Side-chain replacements in a nanobody against a Streptomyces HxlR-family regulator

The starting design was a 125-residue nanobody (VHH), modelled against a mostly helical surface of an HxlR-family transcriptional regulator from Streptomyces.

Target sequence: MLLAHGQAAVHRQDLETLDLVGDKWSMLVIGALAVGDARCSDLDTTIPAISRRMLTLTLKRLQRSGLVDRTAYAEVPPRVEYSLTGLGASLLSAIEPLAAWSAEQRTEIRRHQDAYDMSATRST

Starting nanobody: QVQLVETGGGLVQAGGSLRLSCAASGRNLRLYEYAWFRQAPGTEREFVALISFLGVTLYADSVKGRFVISRDNDKNMAYLQMNSLKSEDTAIYYCGAARPLLMLSDDYEENIDYWGQGTQVTVSS

Folding the sequences together gives this model.
Amino acid sequence: MLLAHGQAAVHRQDLETLDLVGDKWSMLVIGALAVGDARCSDLDTTIPAISRRMLTLTLKRLQRSGLVDRTAYAEVPPRVEYSLTGLGASLLSAIEPLAAWSAEQRTEIRRHQDAYDMSATRST
Amino acid sequence: QVQLVETGGGLVQAGGSLRLSCAASGRNLRLYEYAWFRQAPGTEREFVALISFLGVTLYADSVKGRFVISRDNDKNMAYLQMNSLKSEDTAIYYCGAARPLLMLSDDYEENIDYWGQGTQVTVSS
């Protein structure tokens, strides 16, 4: 679905992709898998403060969108590993410039927000 | 396994330049991000510069315009060119390597996967 001319043209699928970019856990998992395949337990240890429930939900979401593959090895006990797909790697490359901009401008953006909030609290 | 070794530290006069090198071994770090940190006596280690796996750079305000981080993936190395050095730049400089998107983390230092041993830089007046 595209918006009319004179508004931001946004396809529904593009909104879902941008929602992934805004999801902290999805981006941290993608970054961790970029440097090597990992088991769920490895990701749980590597990503600070993520709960096991949140990690499981994140991996399912990424798998559903084709950004991560899940491979089950027939071992005793069974071993499951996750890997970043080519599509996942391309997403990582697409978002990095935005991440760099955000990090560089963080202090200035906060300064503007603080100034606005001070001005907005005035009333009679 | 993975080792980072810093070289190029030493004594330099204020206004001078040094180039630090960080040699990685044990794994190809082409998809990793490199970062430099420094620690002066009696202070906490502080962030200096970062270069992403795509070559995007980020600098601490105190070094912006004077320091240049770079990388050479063919040699599995990162570099920090330090110009217009000041006495305040005196510190042990550490190289670190991290998985992608380090710059989105709340704490760069906590998310470094591999650390070097450090190299001393001393800037005299």
């Amino acid at each position: 679905m595209l918006l009319a001319h004179g508004q931001a043209a946004v396809h529904r699928q593009d909104l879902e992709t941008l929602d992934l970019v805004g999801d902290k856990w999805s981006m941290l998992v993608i970054g961790a898998l970029a440097v090597g395949d990992a088991r769920c337990s490895d990701l749980d240890t590597t990503i600070p403060a993520i709960s096991r429930r949140m990690l499981t939900l994140t991996l399912k979401r990424l798998q559903r969108s084709g950004l991560v593959d899940r491979t089950a090895y027939a071992e005793v006990p069974p071993r499951v590993e996750y890997s970043l797909t080519g599509l996942g790697a391309s997403l990582l490359s697409a978002i990095e410039p935005l991440a760099a901009w955000s990090a560089e401008q963080r202090t200035e953006i906060r300064r503007h927000q603080d100034a606005y909030d001070m001005s907005a609290t005035r009333s009679t | 396994q993975v080792q980072l070794v810093e070289t190029g530290g030493g004594l330099v006069q204020a206004g001078g330049s040094l180039r630090l090198s960080c040699a990685a071994s044990g794994r190809n770090l082409r998809l990793y991000e490199y970062a430099w940190f420094r620690q002066a006596p009696g202070t906490e280690r502080e962030f200096v510069a970062l270069i992403s796996f795509l070559g995007v750079t980020l600098y601490a305000d105190s070094v912006k315009g004077r320091f240049v981080i770079s990388r050479d993936n063919d040699k599995n190395m990162a570099y920090l060119q330090m110009n217009s050095l000041k006495s305040e730049d005196t510190a042990i400089y550490y190289c670190g390597a991290a998985r992608p998107l380090l710059m989105l983390s709340d704490d760069y230092e906590e998310n470094i996967d591999y650390w070097g041993q450090g190299t001393q830089v001393t800037v005299s007046s």

Residues are numbered sequentially along each chain, with no antibody numbering scheme. In the binder's CDR1, R27 and Y32 met target V35. In CDR2, S52, F53, L54, V56 and L58 lay along the target helix that runs through L92 to E104. In CDR3, R99, P100 and L101 covered target residues including M27, G31, V35 and L92, while M103 and L104 rested on target A99. Binder E33 sat close to the like charge of target E96.

Each candidate was made from the best design so far, called the baseline, and compared with it. All structures and outcomes described here are predictions from a model, and none was checked by experiment.

1. The replacement L54Y changed a CDR2 leucine that lay against target S93 and E96. The candidate ranked lower, and the starting design remained the baseline. The variant could not be placed reliably on the target, so its contacts were unknown. The larger, rigid ring may have fitted this stretch of helix less well than leucine.

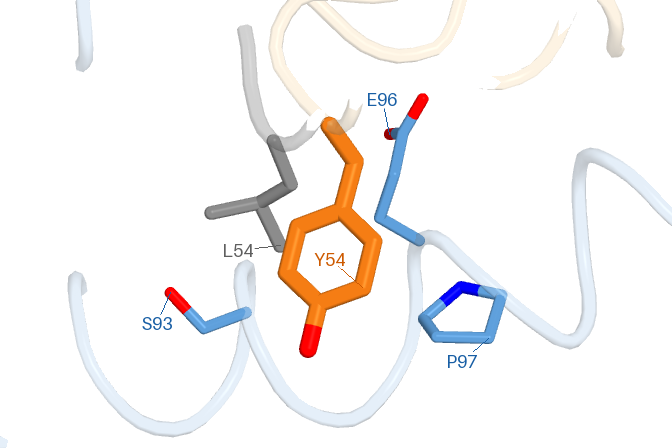
Binder L54Y beside target S93, E96 and P97, with the old side chain in gray, the new one in orange and target residues in blue. In every panel, a dashed line is a polar contact in that particular model; the description keeps to bonds found in a majority of the models.

2. In CDR3, R99Y replaced an arginine that contacted target G31, A32, V35 and T46 and hydrogen-bonded to the T46 backbone. Predicted binding was weaker, and the arginine stayed. No dependable model of the complex emerged. Arginine can lay its flexible chain across nonpolar groups while donating a hydrogen bond from its tip, a combination that tyrosine probably could not reproduce here.

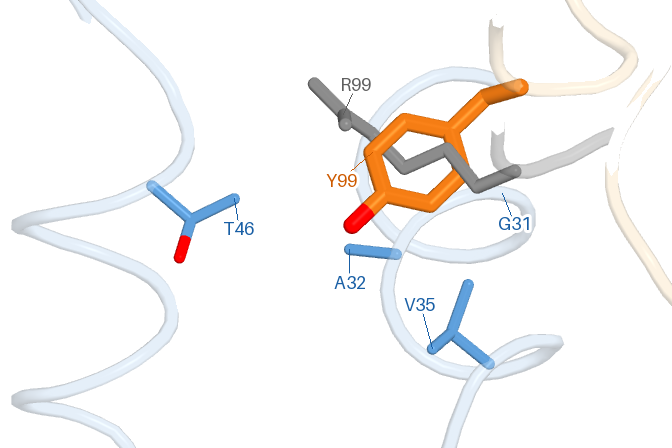
Binder R99Y with target G31, A32, V35 and T46.

3. This candidate combined L54Q, L58N and P100V. In CDR2, L54 had touched target S93 and E96, and L58 had touched target A103 and E104; in CDR3, P100 had nestled among target G31, A34, V35 and L92. The combination was inferior by the score and was dropped. Its position on the target was uncertain. Making the leucines polar or losing proline's restraint on the loop could each have been costly, but their effects could not be separated.

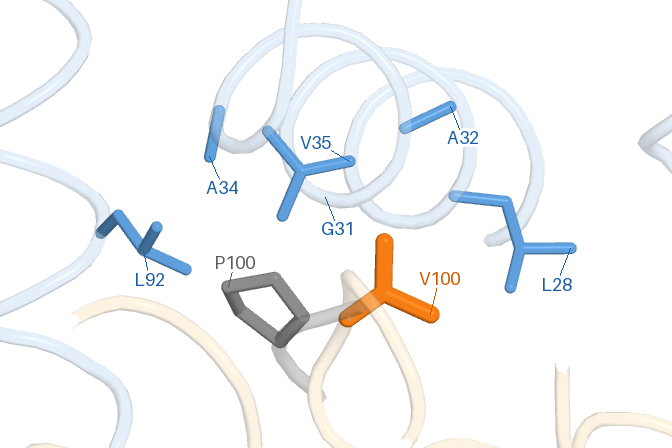
Binder P100V, overlaid on the baseline pose, with target L28, G31, A32, A34, V35 and L92.

4. Y108G removed a CDR3 ring that only grazed target A103 and R106. The modelled interface deteriorated, so the tyrosine was retained. The variant had no reliable placement, and such marginal contacts hardly explained the loss. The ring may have supported the loop's own shape, or glycine may have made the loop too flexible.

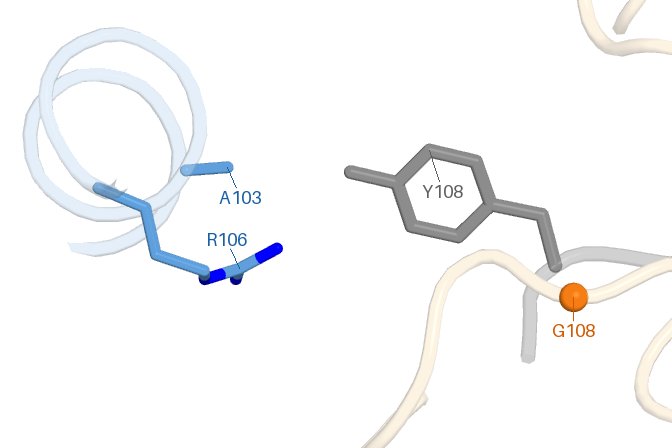
Binder Y108G, overlaid on the baseline pose, near target A103 and R106.

5. S52M and V56G in CDR2 came together with L104Y in CDR3. S52 had hydrogen-bonded to target E96, V56 had rested on target A100, and L104 on target A99. Predicted binding was stronger, and all three replacements entered the baseline. M52 lay across target E96, A99 and A100, while G56 made only faint contact. Y104 reached target V21, M27 and L28 and hydrogen-bonded to the V21 backbone. The backbones of binder F53 and L54 gained hydrogen bonds to target E96, and binder N28 bonded to the backbone of target V35, although binder L58 lost contact with target E104. Broader nonpolar contact and the new hydrogen bonds plausibly helped, but the gain belonged to the set as a whole.

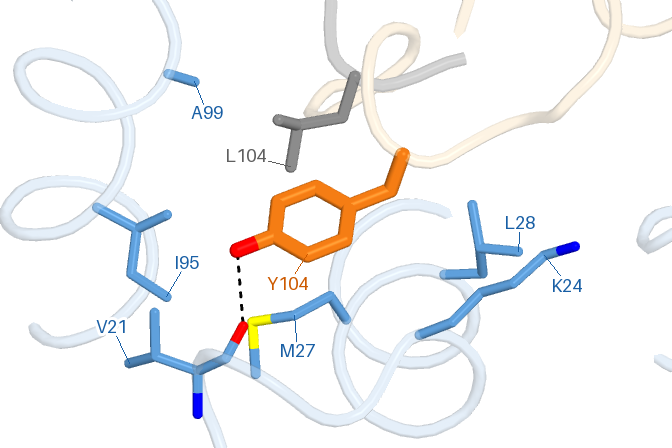
Binder L104Y among target V21, K24, M27, L28, I95 and A99.

6. L58V shortened a CDR2 side chain that rested on target A103. The candidate ranked about level with the baseline, which kept its leucine. Valine touched the same alanine, suggesting that either aliphatic side chain could supply this modest contact.

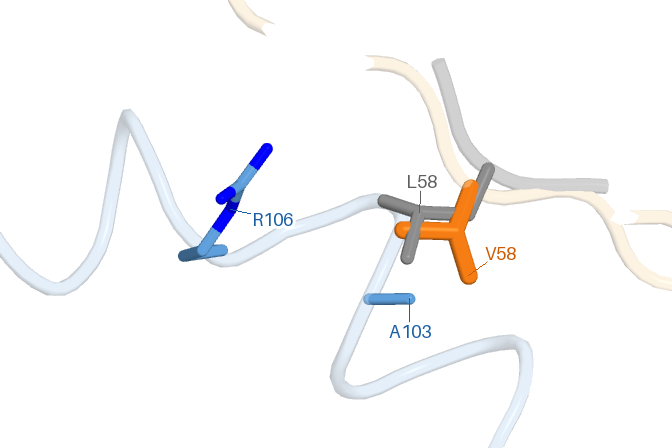
Binder L58V next to target A103 and R106.

7. L54Y was tried on the updated baseline, where the leucine contacted target S93 and E96 and its backbone hydrogen-bonded to E96. Predicted binding was far weaker, and the replacement was discarded. The complex could not be modelled with confidence. A bulky ring might have displaced CDR2 from the helix, disturbing backbone contacts as well as those of the side chain.

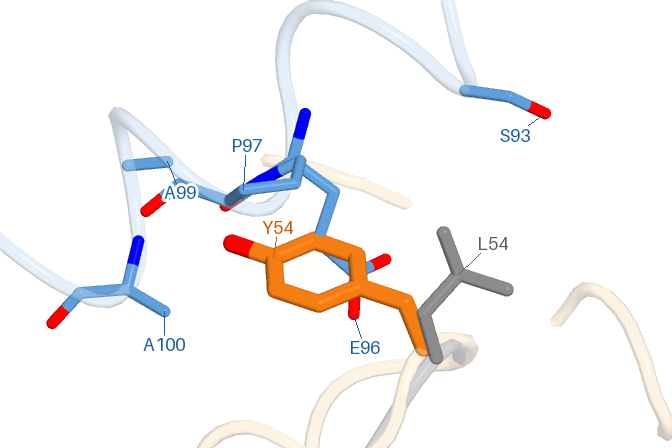
Binder L54Y, overlaid on the baseline pose, with target S93, E96, P97, A99 and A100.

8. L54I exchanged the same leucine, seated against target S93 and E96, for its isomer. This candidate ranked far lower, leaving the baseline unchanged. There was no trustworthy pose from which to read contacts. Isoleucine matches leucine in size and is similarly nonpolar, but it branches closer to the backbone, so the position appeared to be sensitive to shape.

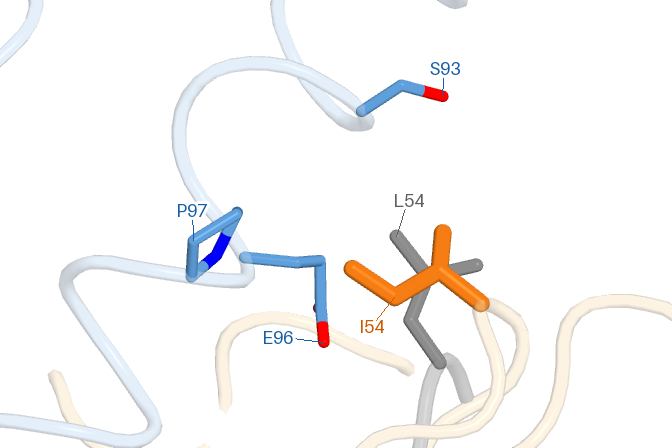
Binder L54I beside target S93, E96 and P97.

9. L54D, G55K and L101G were introduced together. In CDR2, L54 had touched target S93 and E96, and both it and G55 had made backbone hydrogen bonds to E96; in CDR3, L101 had lain against target M27 and L92. The modelled interface deteriorated sharply, and none of the three was kept. No convincing placement was found. Aspartate could have been repelled by target E96, lysine could have strained a turn suited to glycine, and removing the L101 side chain could have left a nonpolar patch uncovered. The candidate did not distinguish among these explanations.

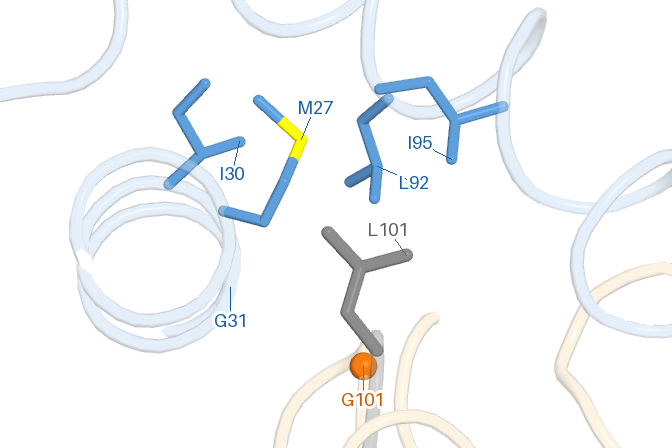
Binder L101G, overlaid on the baseline pose, with target M27, I30, G31, L92 and I95.

10. N111Y replaced a CDR3 asparagine that touched P48 in a target loop. The candidate was superior by the score and became the baseline. Y111 kept the contact with P48 and extended to target L28 and I47, while binder N28 lost its hydrogen bond to target V35. The likely reason for the gain was that an aromatic ring covered this nonpolar patch more fully than a small polar amide.

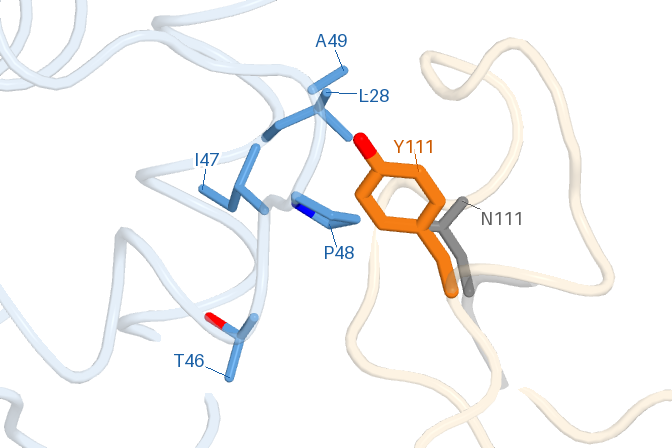
Binder N111Y with target L28, T46, I47, P48 and A49.

11. In CDR1, L31A trimmed a leucine that lightly brushed target A34 and V35. Predicted binding was essentially unchanged, and the replacement was not adopted. A31 sat against target V35, binder N28 touched V35 and regained its hydrogen bond there, and binder F53 reached target S93. Meanwhile binder M103 lost contact with target A103, and binder Y111 with target I47. These shifts may have cancelled out, and the leucine's extra bulk seemed dispensable.

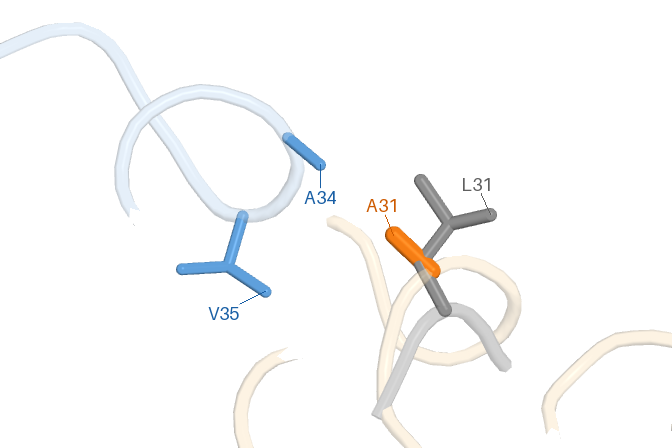
Binder L31A near target A34 and V35.

12. R27G removed the CDR1 side chain that hydrogen-bonded to the backbone of target V35. The candidate ranked lower, so R27 remained. Glycine made no lasting contact with the target, and a new contact between binder L31 and target A34 evidently did not compensate. Loss of the hydrogen bond was the simplest explanation, although a looser loop could also have contributed.

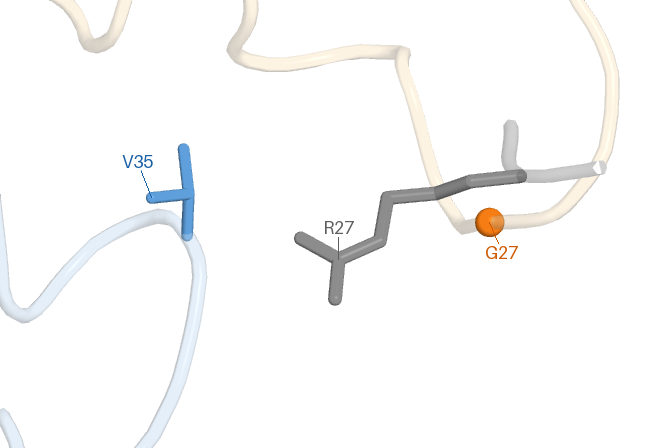
Binder R27G with target V35.

13. Y104M, D106E and Y111S altered CDR3 together. Y104 had hydrogen-bonded to the backbone of target V21 and touched target M27 and L28, D106 had formed a salt bridge with target K24, and Y111 had covered target L28, I47 and P48. The result was far inferior by the score, and the baseline stood. The variant's binding geometry was unresolved. Since glutamate preserved the negative charge, losing the tyrosines seemed the likelier cause, though no replacement was isolated.

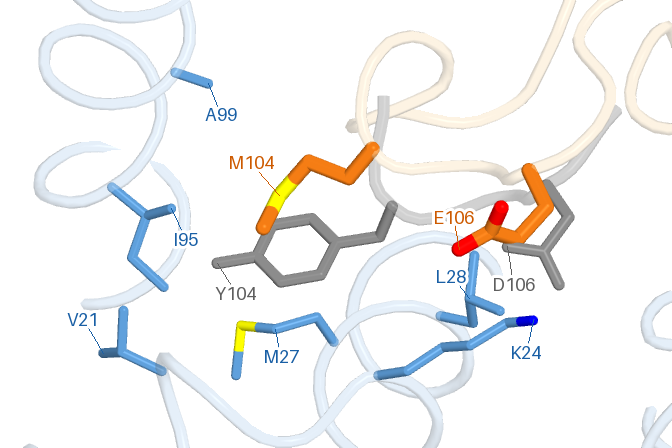
Binder Y104M and D106E, overlaid on the baseline pose, with target V21, K24, M27, L28, I95 and A99.

14. E33D, L54F and Y104L changed one residue in each CDR. E33 had sat near the like charge of target E96, L54 had touched target S93 and E96 with a backbone hydrogen bond to the latter, and Y104 had engaged target V21, M27 and L28. Predicted binding was much weaker, and the set was rejected. It yielded no reliable complex. Aspartate retained the negative charge, phenylalanine put a ring at binder position 54, and leucine lacked tyrosine's hydroxyl; any of the changes might have contributed.

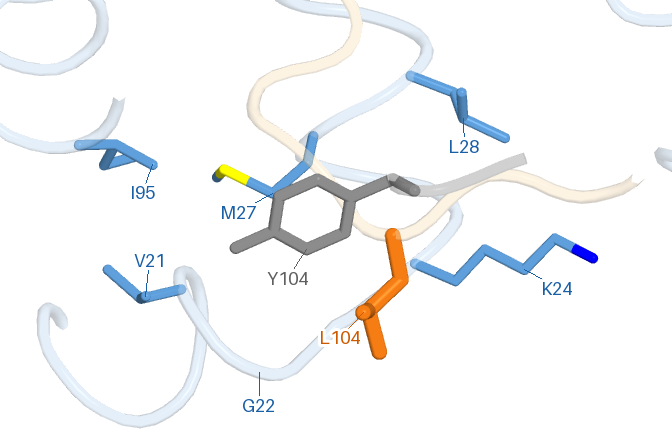
Binder Y104L, overlaid on the baseline pose, with target V21, G22, K24, M27, L28 and I95.

15. F53R replaced a CDR2 phenylalanine that lay on target L92 and E96 and hydrogen-bonded to E96 through its backbone. The modelled interface improved, and R53 joined the baseline. Arginine still rested on L92 and E96, and it formed a salt bridge with E96 and a hydrogen bond to target S93. In the binder's framework, D61 gained a hydrogen bond to target T107, and K64 to the backbone of target E104. Binder P100 regained contact with target V35, while binder R99 lost contact with target G31. Arginine probably suited this site because its aliphatic stem stood in for the ring while its charged tip complemented the glutamate.

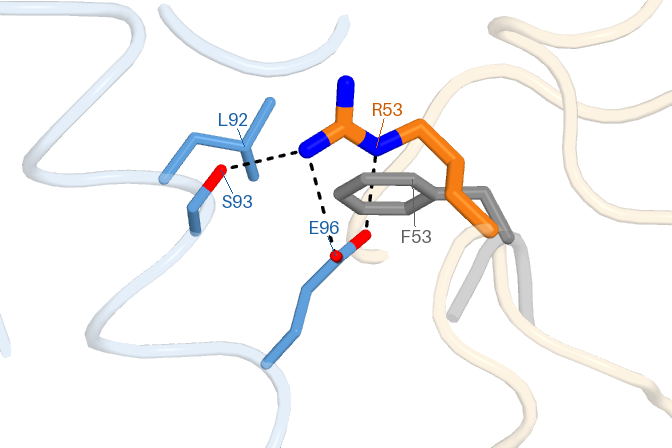
Binder F53R with target L92, S93 and E96.

16. L54Y was now made next to R53, again replacing a leucine in contact with target S93 and E96. The candidate ranked lower, and leucine was kept. Y54 lay on target E96 and P97 and no longer on S93. Binder R53 lost its hydrogen bond to S93 and its close packing against E96, and binder M52 lost contact with target A99, although binder L101 gained contact with target I95. The ring thus seemed to be accommodated at the expense of its CDR2 neighbors.

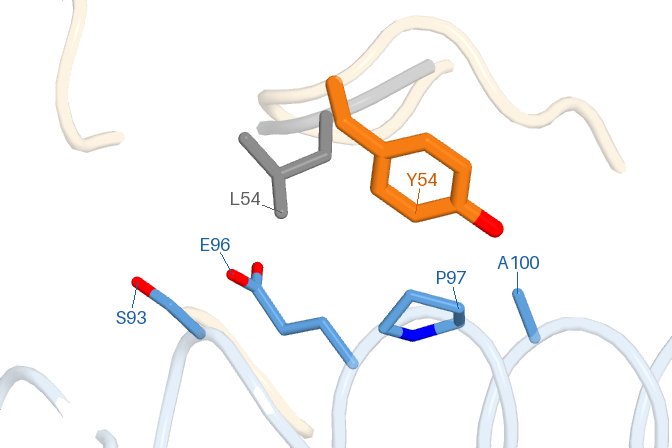
Binder L54Y with target S93, E96, P97 and A100.

17. Y104E replaced the CDR3 tyrosine that hydrogen-bonded to the backbone of target V21 and leaned on target M27 and L28. Predicted binding was far weaker, and the baseline kept its tyrosine. The variant could not be positioned with any certainty. A charged glutamate would be expected to fit poorly against nonpolar side chains, and it cannot donate a hydrogen bond as a hydroxyl can. This single replacement supported a role for Y104 that the combined candidates had only suggested.

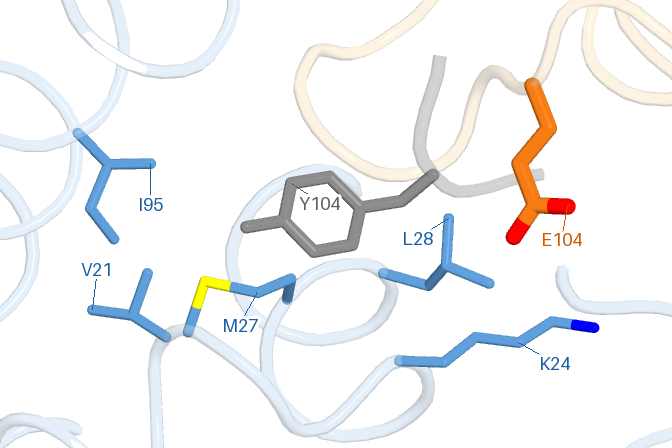
Binder Y104E, overlaid on the baseline pose, with target V21, K24, M27, L28 and I95.

The best design overall was candidate 15, which carried S52M, F53R, V56G, L104Y and N111Y. It ranked far higher than the starting design, and its interface was predicted with confidence.

Final nanobody: QVQLVETGGGLVQAGGSLRLSCAASGRNLRLYEYAWFRQAPGTEREFVALIMRLGGTLYADSVKGRFVISRDNDKNMAYLQMNSLKSEDTAIYYCGAARPLLMYSDDYEEYIDYWGQGTQVTVSS

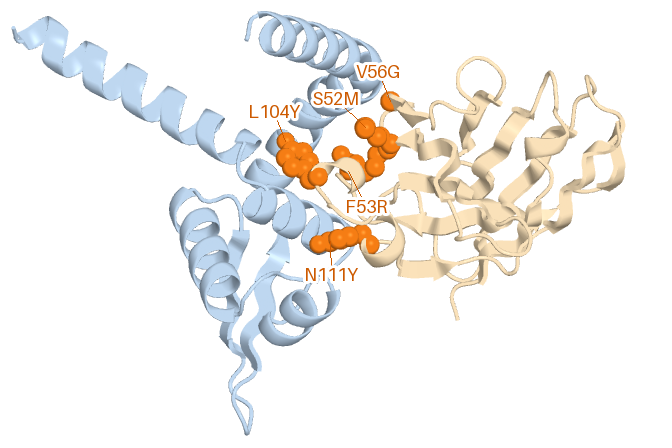
The whole final complex, with the target in pale blue, the binder in pale orange and the side chains that differ from the start as orange spheres.

Along the target helix around E96, the predictions favored arginine at binder position 53, which combined nonpolar contact with a complementary charge, and leucine at 54, where both tyrosine and isoleucine ranked lower. Methionine at 52 and glycine at 56 were favored as part of a set, without separate evidence for either. In CDR3, the predictions favored tyrosines at 104 and 111, covering the nonpolar surface of target M27, L28, I47 and P48, with Y104 also bonding to the backbone of target V21.

They also favored keeping binder R27 and R99, whose long side chains hydrogen-bonded to the target backbone, and Y108, despite its slight contact. Binder P100 and L101 supplied nonpolar contact and D106 paired with target K24, though none was changed alone. Binder positions 31 and 58 tolerated smaller nonpolar residues. By these predictions, the changes to avoid were a ring or a branch close to the backbone at 54, tyrosine at 99, a negative charge at 104, and glycine at 27 or 108.